User: The target is the DNA-binding domain-containing protein of the methylated-DNA-[protein]-cysteine S-methyltransferase family, from the Terrabacteria group: MADKGFFGRVYDVVRQVPRGRVATYGQVAAMTGEPRRARYVGFAMHQSPGMAGGVPCHRIVFADGRLAPGFAFGGPDAQRDLLEGEGVGFLPDGRVDLAHFRWEA

The starting binder is a nanobody: QVQLQESGGGLVQPGGSLRLSCAASGFISSDDIMSWVRQAPGEGREWVSSIVVGDGETWYADSVKGRFTIARDNVKNTLYLLMDSLKSDDTAVYYCAKGRDDMDFDVYDYWGQGTQVTVSS

Where do they meet?

Expert: Mainly along the target helix carrying Arg39, Tyr40, Gly42, Phe43 and His46, and nearby loops. The binder's CDR3 backbone hydrogen-bonds to target Arg39, while binder Trp47, Trp59 and Phe105 surround target Phe43. Numbering is sequential along each chain, not by an antibody scheme. Every structure and binding verdict here comes from computation, not measurement.

User: The first candidate is Met103Gly/Val107Asp, at two binder residues whose backbones bond to target Arg39. Would it be expected to raise or lower binding?

Expert: Lower it, most likely. No reliable pose emerges, and this pair alone cannot show which mutation is responsible.

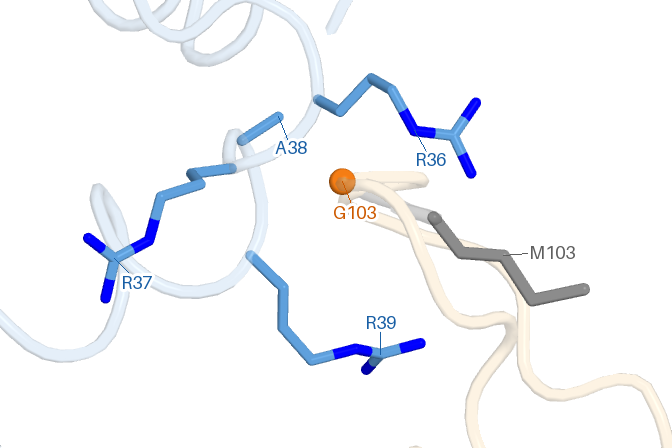
Met103Gly overlaid on the earlier pose near target Arg36 to Arg39, with the old side chain gray, the new orange and the target blue. Each close-up shows one of several predicted models, with close polar atoms joined by dashes; some don't hold up in repeat predictions, and the text doesn't count them.

User: Does Met103Gly alone, at that same backbone contact, retain less affinity than the start?

Expert: Yes, it is predicted to retain less, again without a dependable pose. Glycine's flexibility may unsettle CDR3 in this sequence.

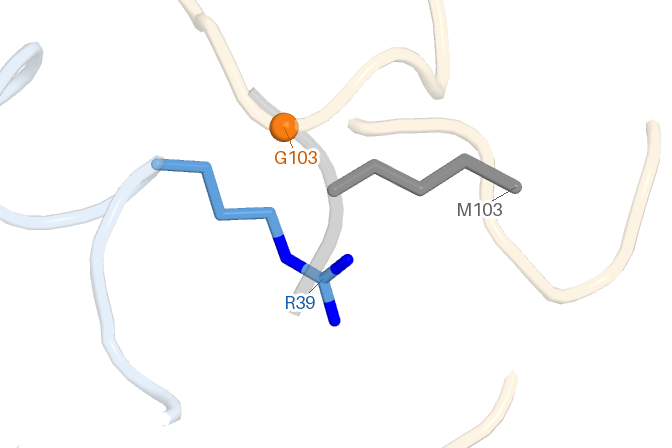
Met103Gly beside target Arg39.

User: Binder Asp31 has no steady contact, while Glu57 in CDR2 hydrogen-bonds to the backbone of target Met1 and Ala2. Does Asp31Asn/Glu57Gln help or hurt?

Expert: It helps in the predictions and becomes the running best. Neither new residue holds the target steadily. Binder Phe105 gains packing against target Arg39, and binder Val52 eases away from target Tyr40. Shedding negative charge might matter, but the contacts offer no clear explanation.

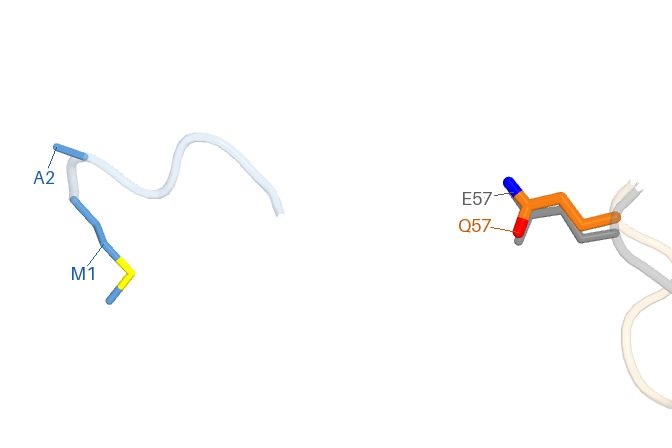
Glu57Gln beside target Met1 and Ala2.

User: Does Val107Asp alone, where the backbone bonds to target Arg39, tend to improve or spoil binding?

Expert: It tends to spoil predicted binding. The backbone bond survives and a salt bridge to target Arg66 appears, but binder Lys65 loses its bond to target His46, and binder Phe105 its packing on target Arg39. Those losses may outweigh the gains.

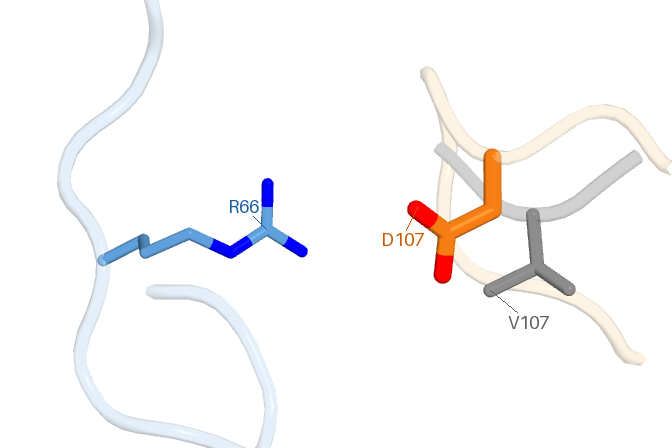
Val107Asp beside target Arg66.

User: Binder Val52 grazes target Tyr40, and binder Gly99 grazes target Arg39. Would I regret ordering Val52Leu/Gly99Pro?

Expert: Probably; modelled binding gets far worse, with no trustworthy pose. Proline could distort the base of CDR3, though leucine may share the blame.

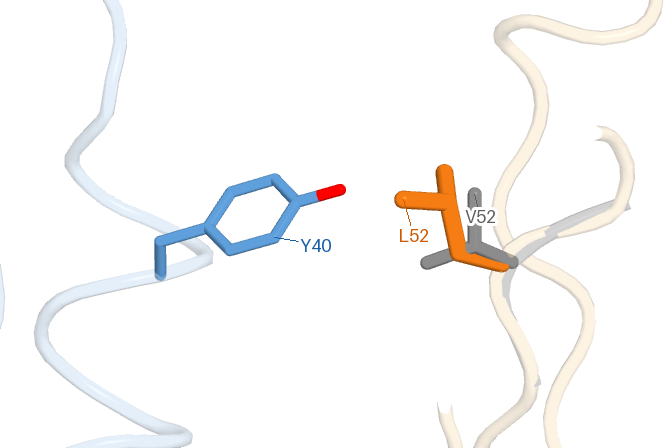
Val52Leu overlaid on the earlier pose near target Tyr40.

User: Val52Leu/Asp102Gln pairs that leucine with a change to a residue resting against target Arg36. Should binding rise or fall?

Expert: It is expected to fall sharply, and the binder cannot be placed with confidence. Removing an acid beside arginine may cost attraction, but leucine is also suspect, having appeared in both of these poor candidates.

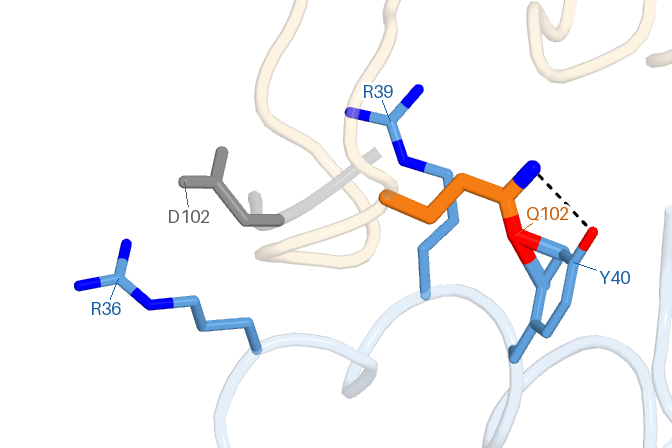
Asp102Gln near target Arg36, Arg39 and Tyr40.

User: Binder Asp106 lies against target Phe62 and salt-bridges target Arg66, while binder Tyr108 brushes target Arg39. Does Asp106Ile/Tyr108Phe retain less affinity than the running best?

Expert: Yes, far less by prediction, with no settled pose. Isoleucine cannot form the salt bridge, a plausible cost, though the tyrosine hydroxyl disappears too.

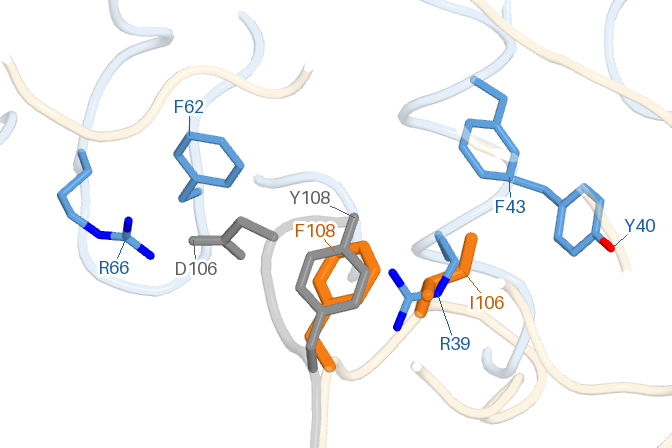
Asp106Ile/Tyr108Phe overlaid on the earlier pose near target Arg39, Phe43, Phe62 and Arg66.

User: Binder Val52 only just reaches target Tyr40, and binder Val107 bonds through its backbone to target Arg39. Does Val52Lys/Val107Asp help or hurt?

Expert: It helps computed binding, and both mutations join the running best. Binder Lys52 and Asp101 now hydrogen-bond to target Tyr40, while position 107 keeps its backbone bond. Since Val107Asp alone hurts the same parent, lysine appears to make the difference, perhaps by offering tyrosine a long, polar partner that valine and leucine cannot.

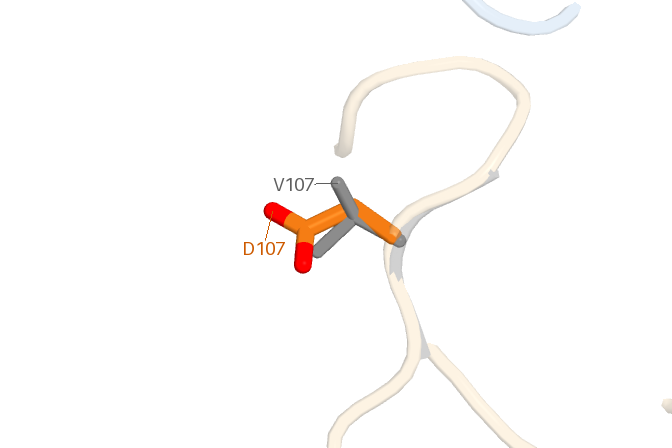
Val107Asp, with no target residue near enough to draw.

User: Binder Met103 and Phe105 both make backbone bonds to target Arg39, and the ring nestles among target Arg39, Gly42, Phe43, His46 and Phe62. Does Met103Glu/Phe105Asp improve or spoil binding?

Expert: It spoils predicted binding badly, leaving no credible pose. A carboxylate probably suits that largely aromatic patch poorly, although the glutamate's effect cannot be separated.

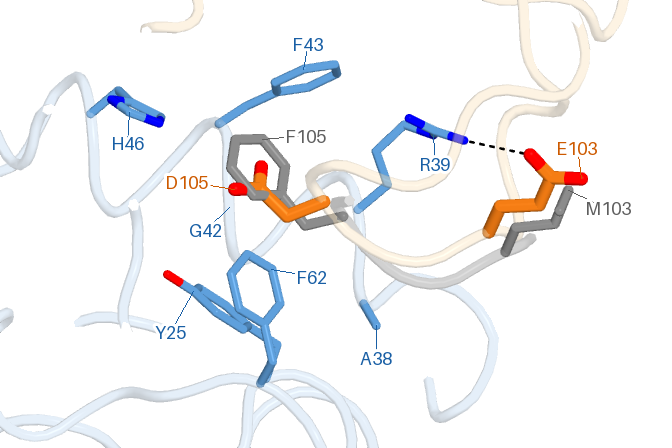
Met103Glu/Phe105Asp near target Arg39, Phe43, His46 and Phe62.

User: Binder Arg100 bonds through its backbone to target Arg39, and binder Asp106 still meets target Phe62 and Arg66. Is Arg100Gln/Asp106Ile an order I'd regret?

Expert: Probably; computed binding is much worse, and the pose is uncertain. Both candidates containing Asp106Ile fare badly, suggesting the salt bridge matters, but neither isolates it.

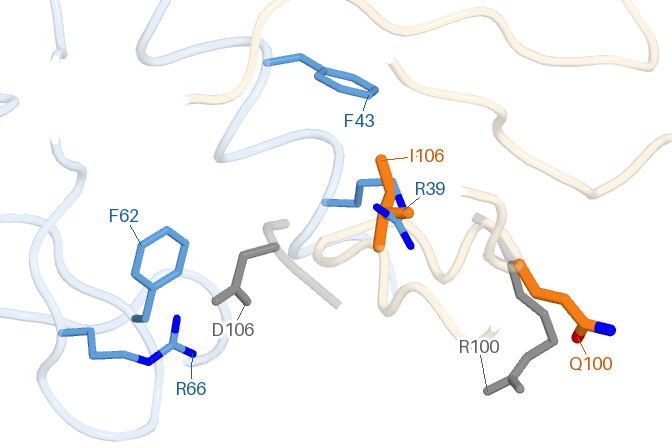
Arg100Gln/Asp106Ile overlaid on the earlier pose near target Arg39, Phe43, Phe62 and Arg66.

User: Asp55Ser/Phe105Asp changes a residue with no stable contact and the ring lying against target Phe43 and its neighbours. Would it raise or lower binding?

Expert: Lower it greatly, the predictions say. Binder Ser55 makes no steady contact, and binder Asp105 touches target Arg39 and Phe62 but loses target Gly42, Phe43 and His46. The missing ring is the likelier cause.

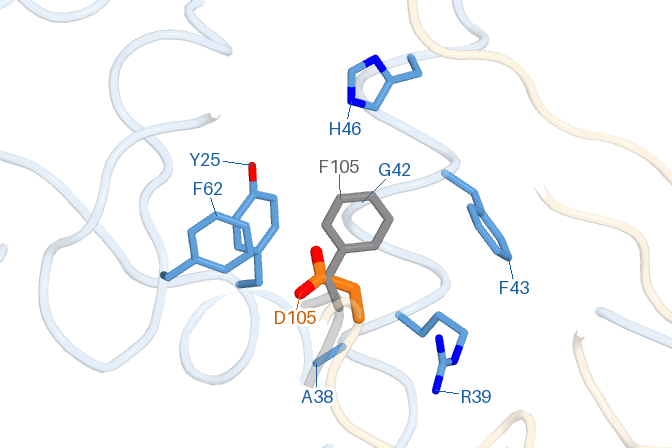
Phe105Asp among target Arg39, Gly42, Phe43, His46 and Phe62.

User: Target Arg39 bonds to the backbone of binder Asp107 and lightly touches binder Tyr108. Does Asp107Asn/Tyr108Leu retain less affinity?

Expert: Yes, much less is expected. Without a reliable pose, it is only a guess that the charge or the ring supports CDR3's shape.

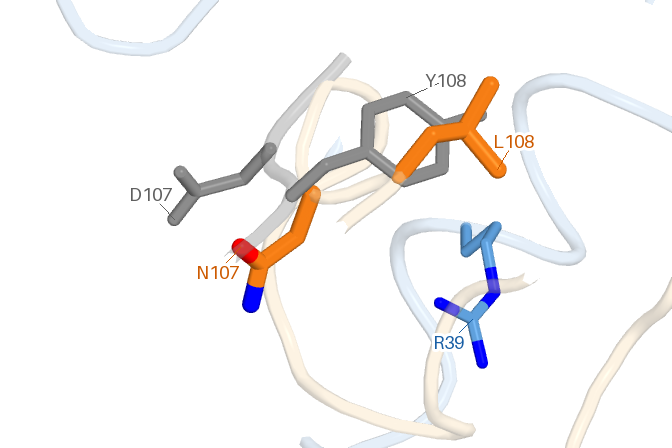
Asp107Asn/Tyr108Leu beside target Arg39.

User: Does Tyr108Phe alone, at that light contact with target Arg39, help or hurt?

Expert: It hurts modelled binding. Phenylalanine touches the arginine just as lightly, so the contacts don't explain it. The hydroxyl may help organize the binder itself.

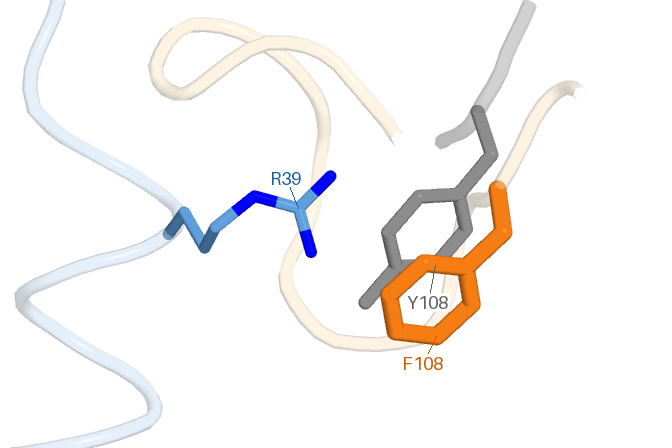
Tyr108Phe beside target Arg39.

User: Phe105Gly removes the side chain that meets target Phe43, His46 and Phe62. Does that tend to improve or spoil binding?

Expert: It is predicted to spoil it severely. The backbone bond to target Arg39 remains, but the ring's packing vanishes, the pose shifts, and binder Asp102 loses a salt bridge to target Arg36. This single mutation points to the ring as an anchor.

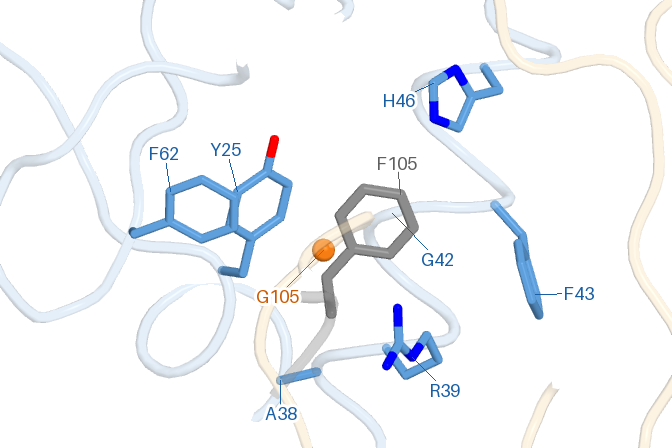
Phe105Gly among target Arg39, Gly42, Phe43, His46 and Phe62.

User: Binder Met103 still bonds backbone to backbone with target Arg39. Would I regret ordering Met103Gly on the present running best?

Expert: No, it improves predicted binding and is carried forward. The backbone bond stays and binder Phe105 reaches target Tyr25, although binder Lys52 and Asp101 lose their hydrogen bonds to target Tyr40. The same mutation hurts the start, so the intervening changes may let the loop use its flexibility to seat the ring better.

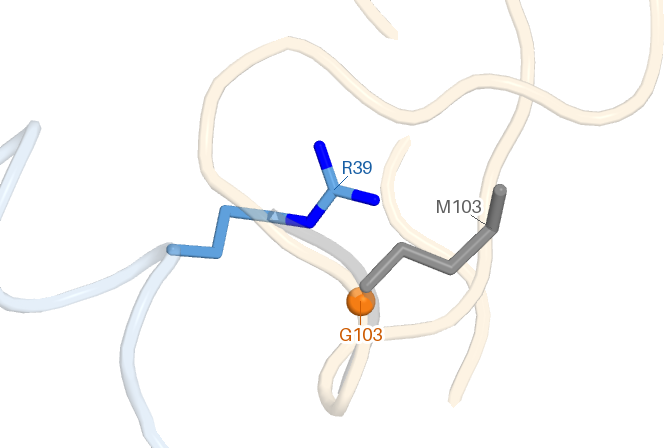
Met103Gly beside target Arg39.

User: Binder Phe105 now contacts target Tyr25, Arg39, Gly42, Phe43 and Phe62. Would Phe105Asn be expected to raise or lower binding?

Expert: Lower it, most likely by a lot. Asparagine misses target Tyr25 and Phe43, and binder Gly103 loses its bond to target Arg39. Even uncharged, a small polar group seems unable to replace the ring.

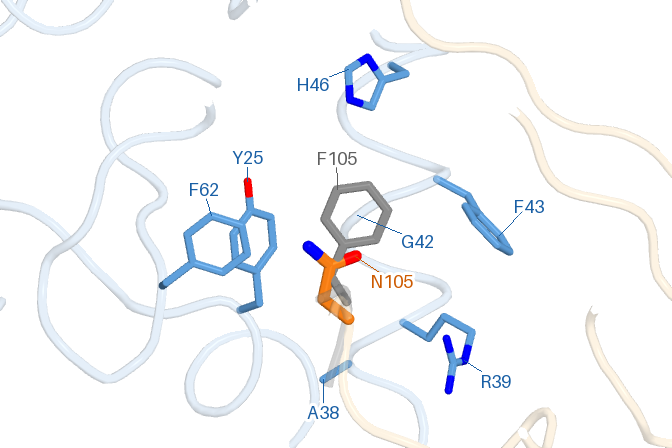
Phe105Asn among target Tyr25, Arg39, Gly42, Phe43 and Phe62.

User: Asp107Thr/Tyr108Thr changes the pair making a backbone bond and a glancing contact with target Arg39. Does it retain less affinity?

Expert: Yes, far less in the predictions, with no convincing pose. Adjacent beta-branched residues might reshape the loop, or the lost tyrosine may matter, as Tyr108Phe suggests.

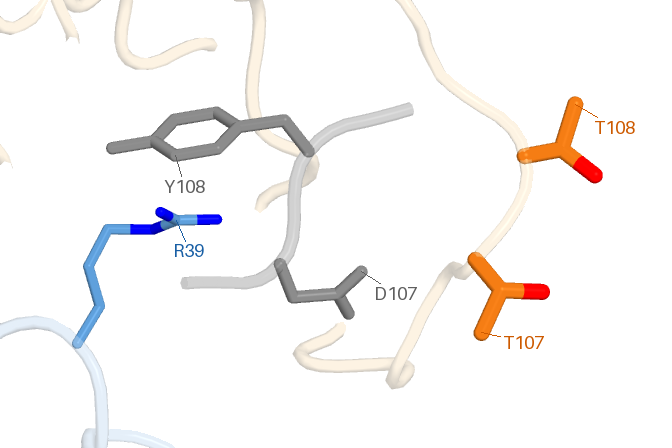
Asp107Thr/Tyr108Thr overlaid on the earlier pose near target Arg39.

User: Binder Asn31 in CDR1 has no lasting target contact. Does Asn31Lys help or hurt?

Expert: Neither; computed binding is about the same, so asparagine stays. Lysine finds no steady partner either, which fits a position outside the interface.

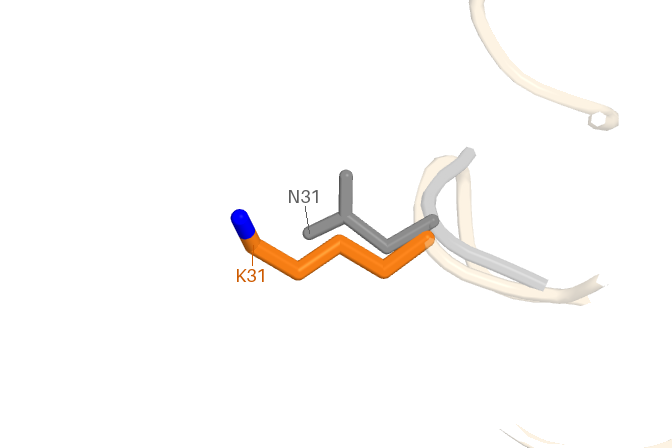
Asn31Lys, with no target residue near enough to draw.

User: Which design comes out best overall?

Expert: The one carrying Asp31Asn/Val52Lys/Glu57Gln/Met103Gly/Val107Asp, which has a confidently modelled interface and is predicted to bind far better than the start: QVQLQESGGGLVQPGGSLRLSCAASGFISSNDIMSWVRQAPGEGREWVSSIKVGDGQTWYADSVKGRFTIARDNVKNTLYLLMDSLKSDDTAVYYCAKGRDDGDFDDYDYWGQGTQVTVSS

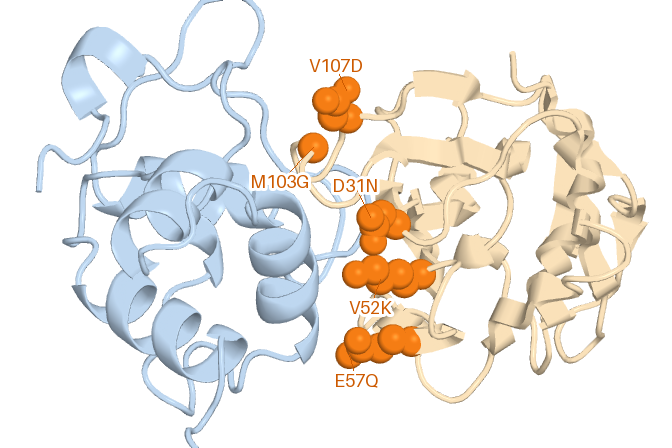
The final complex, with the target pale blue, the binder pale orange and side chains that differ from the start as orange spheres.

User: What does this target want from a binder?

Expert: The predictions favor a CDR3 that holds target Arg39 through the backbone of binder positions 100, 103, 104, 105 and 107. Side-chain preferences there can depend on context: Gly103 helps only in the later sequence, and Asp107 is favored only alongside Lys52.

They also favor a large aromatic side chain at binder 105, where phenylalanine spans target Tyr25, Gly42, Phe43 and Phe62, with binder Trp47, Ser50 and Trp59 also covering target Phe43. On weaker evidence from paired mutations, they favor an acid at binder 106 facing target Arg66, and lysine at binder 52 near target Tyr40.

They argue against small or polar replacements for binder Phe105, and against replacing binder Tyr108 despite its slight contact. Binder Leu52, Pro99 and Ile106 look unfavorable too, though each appears only in combination.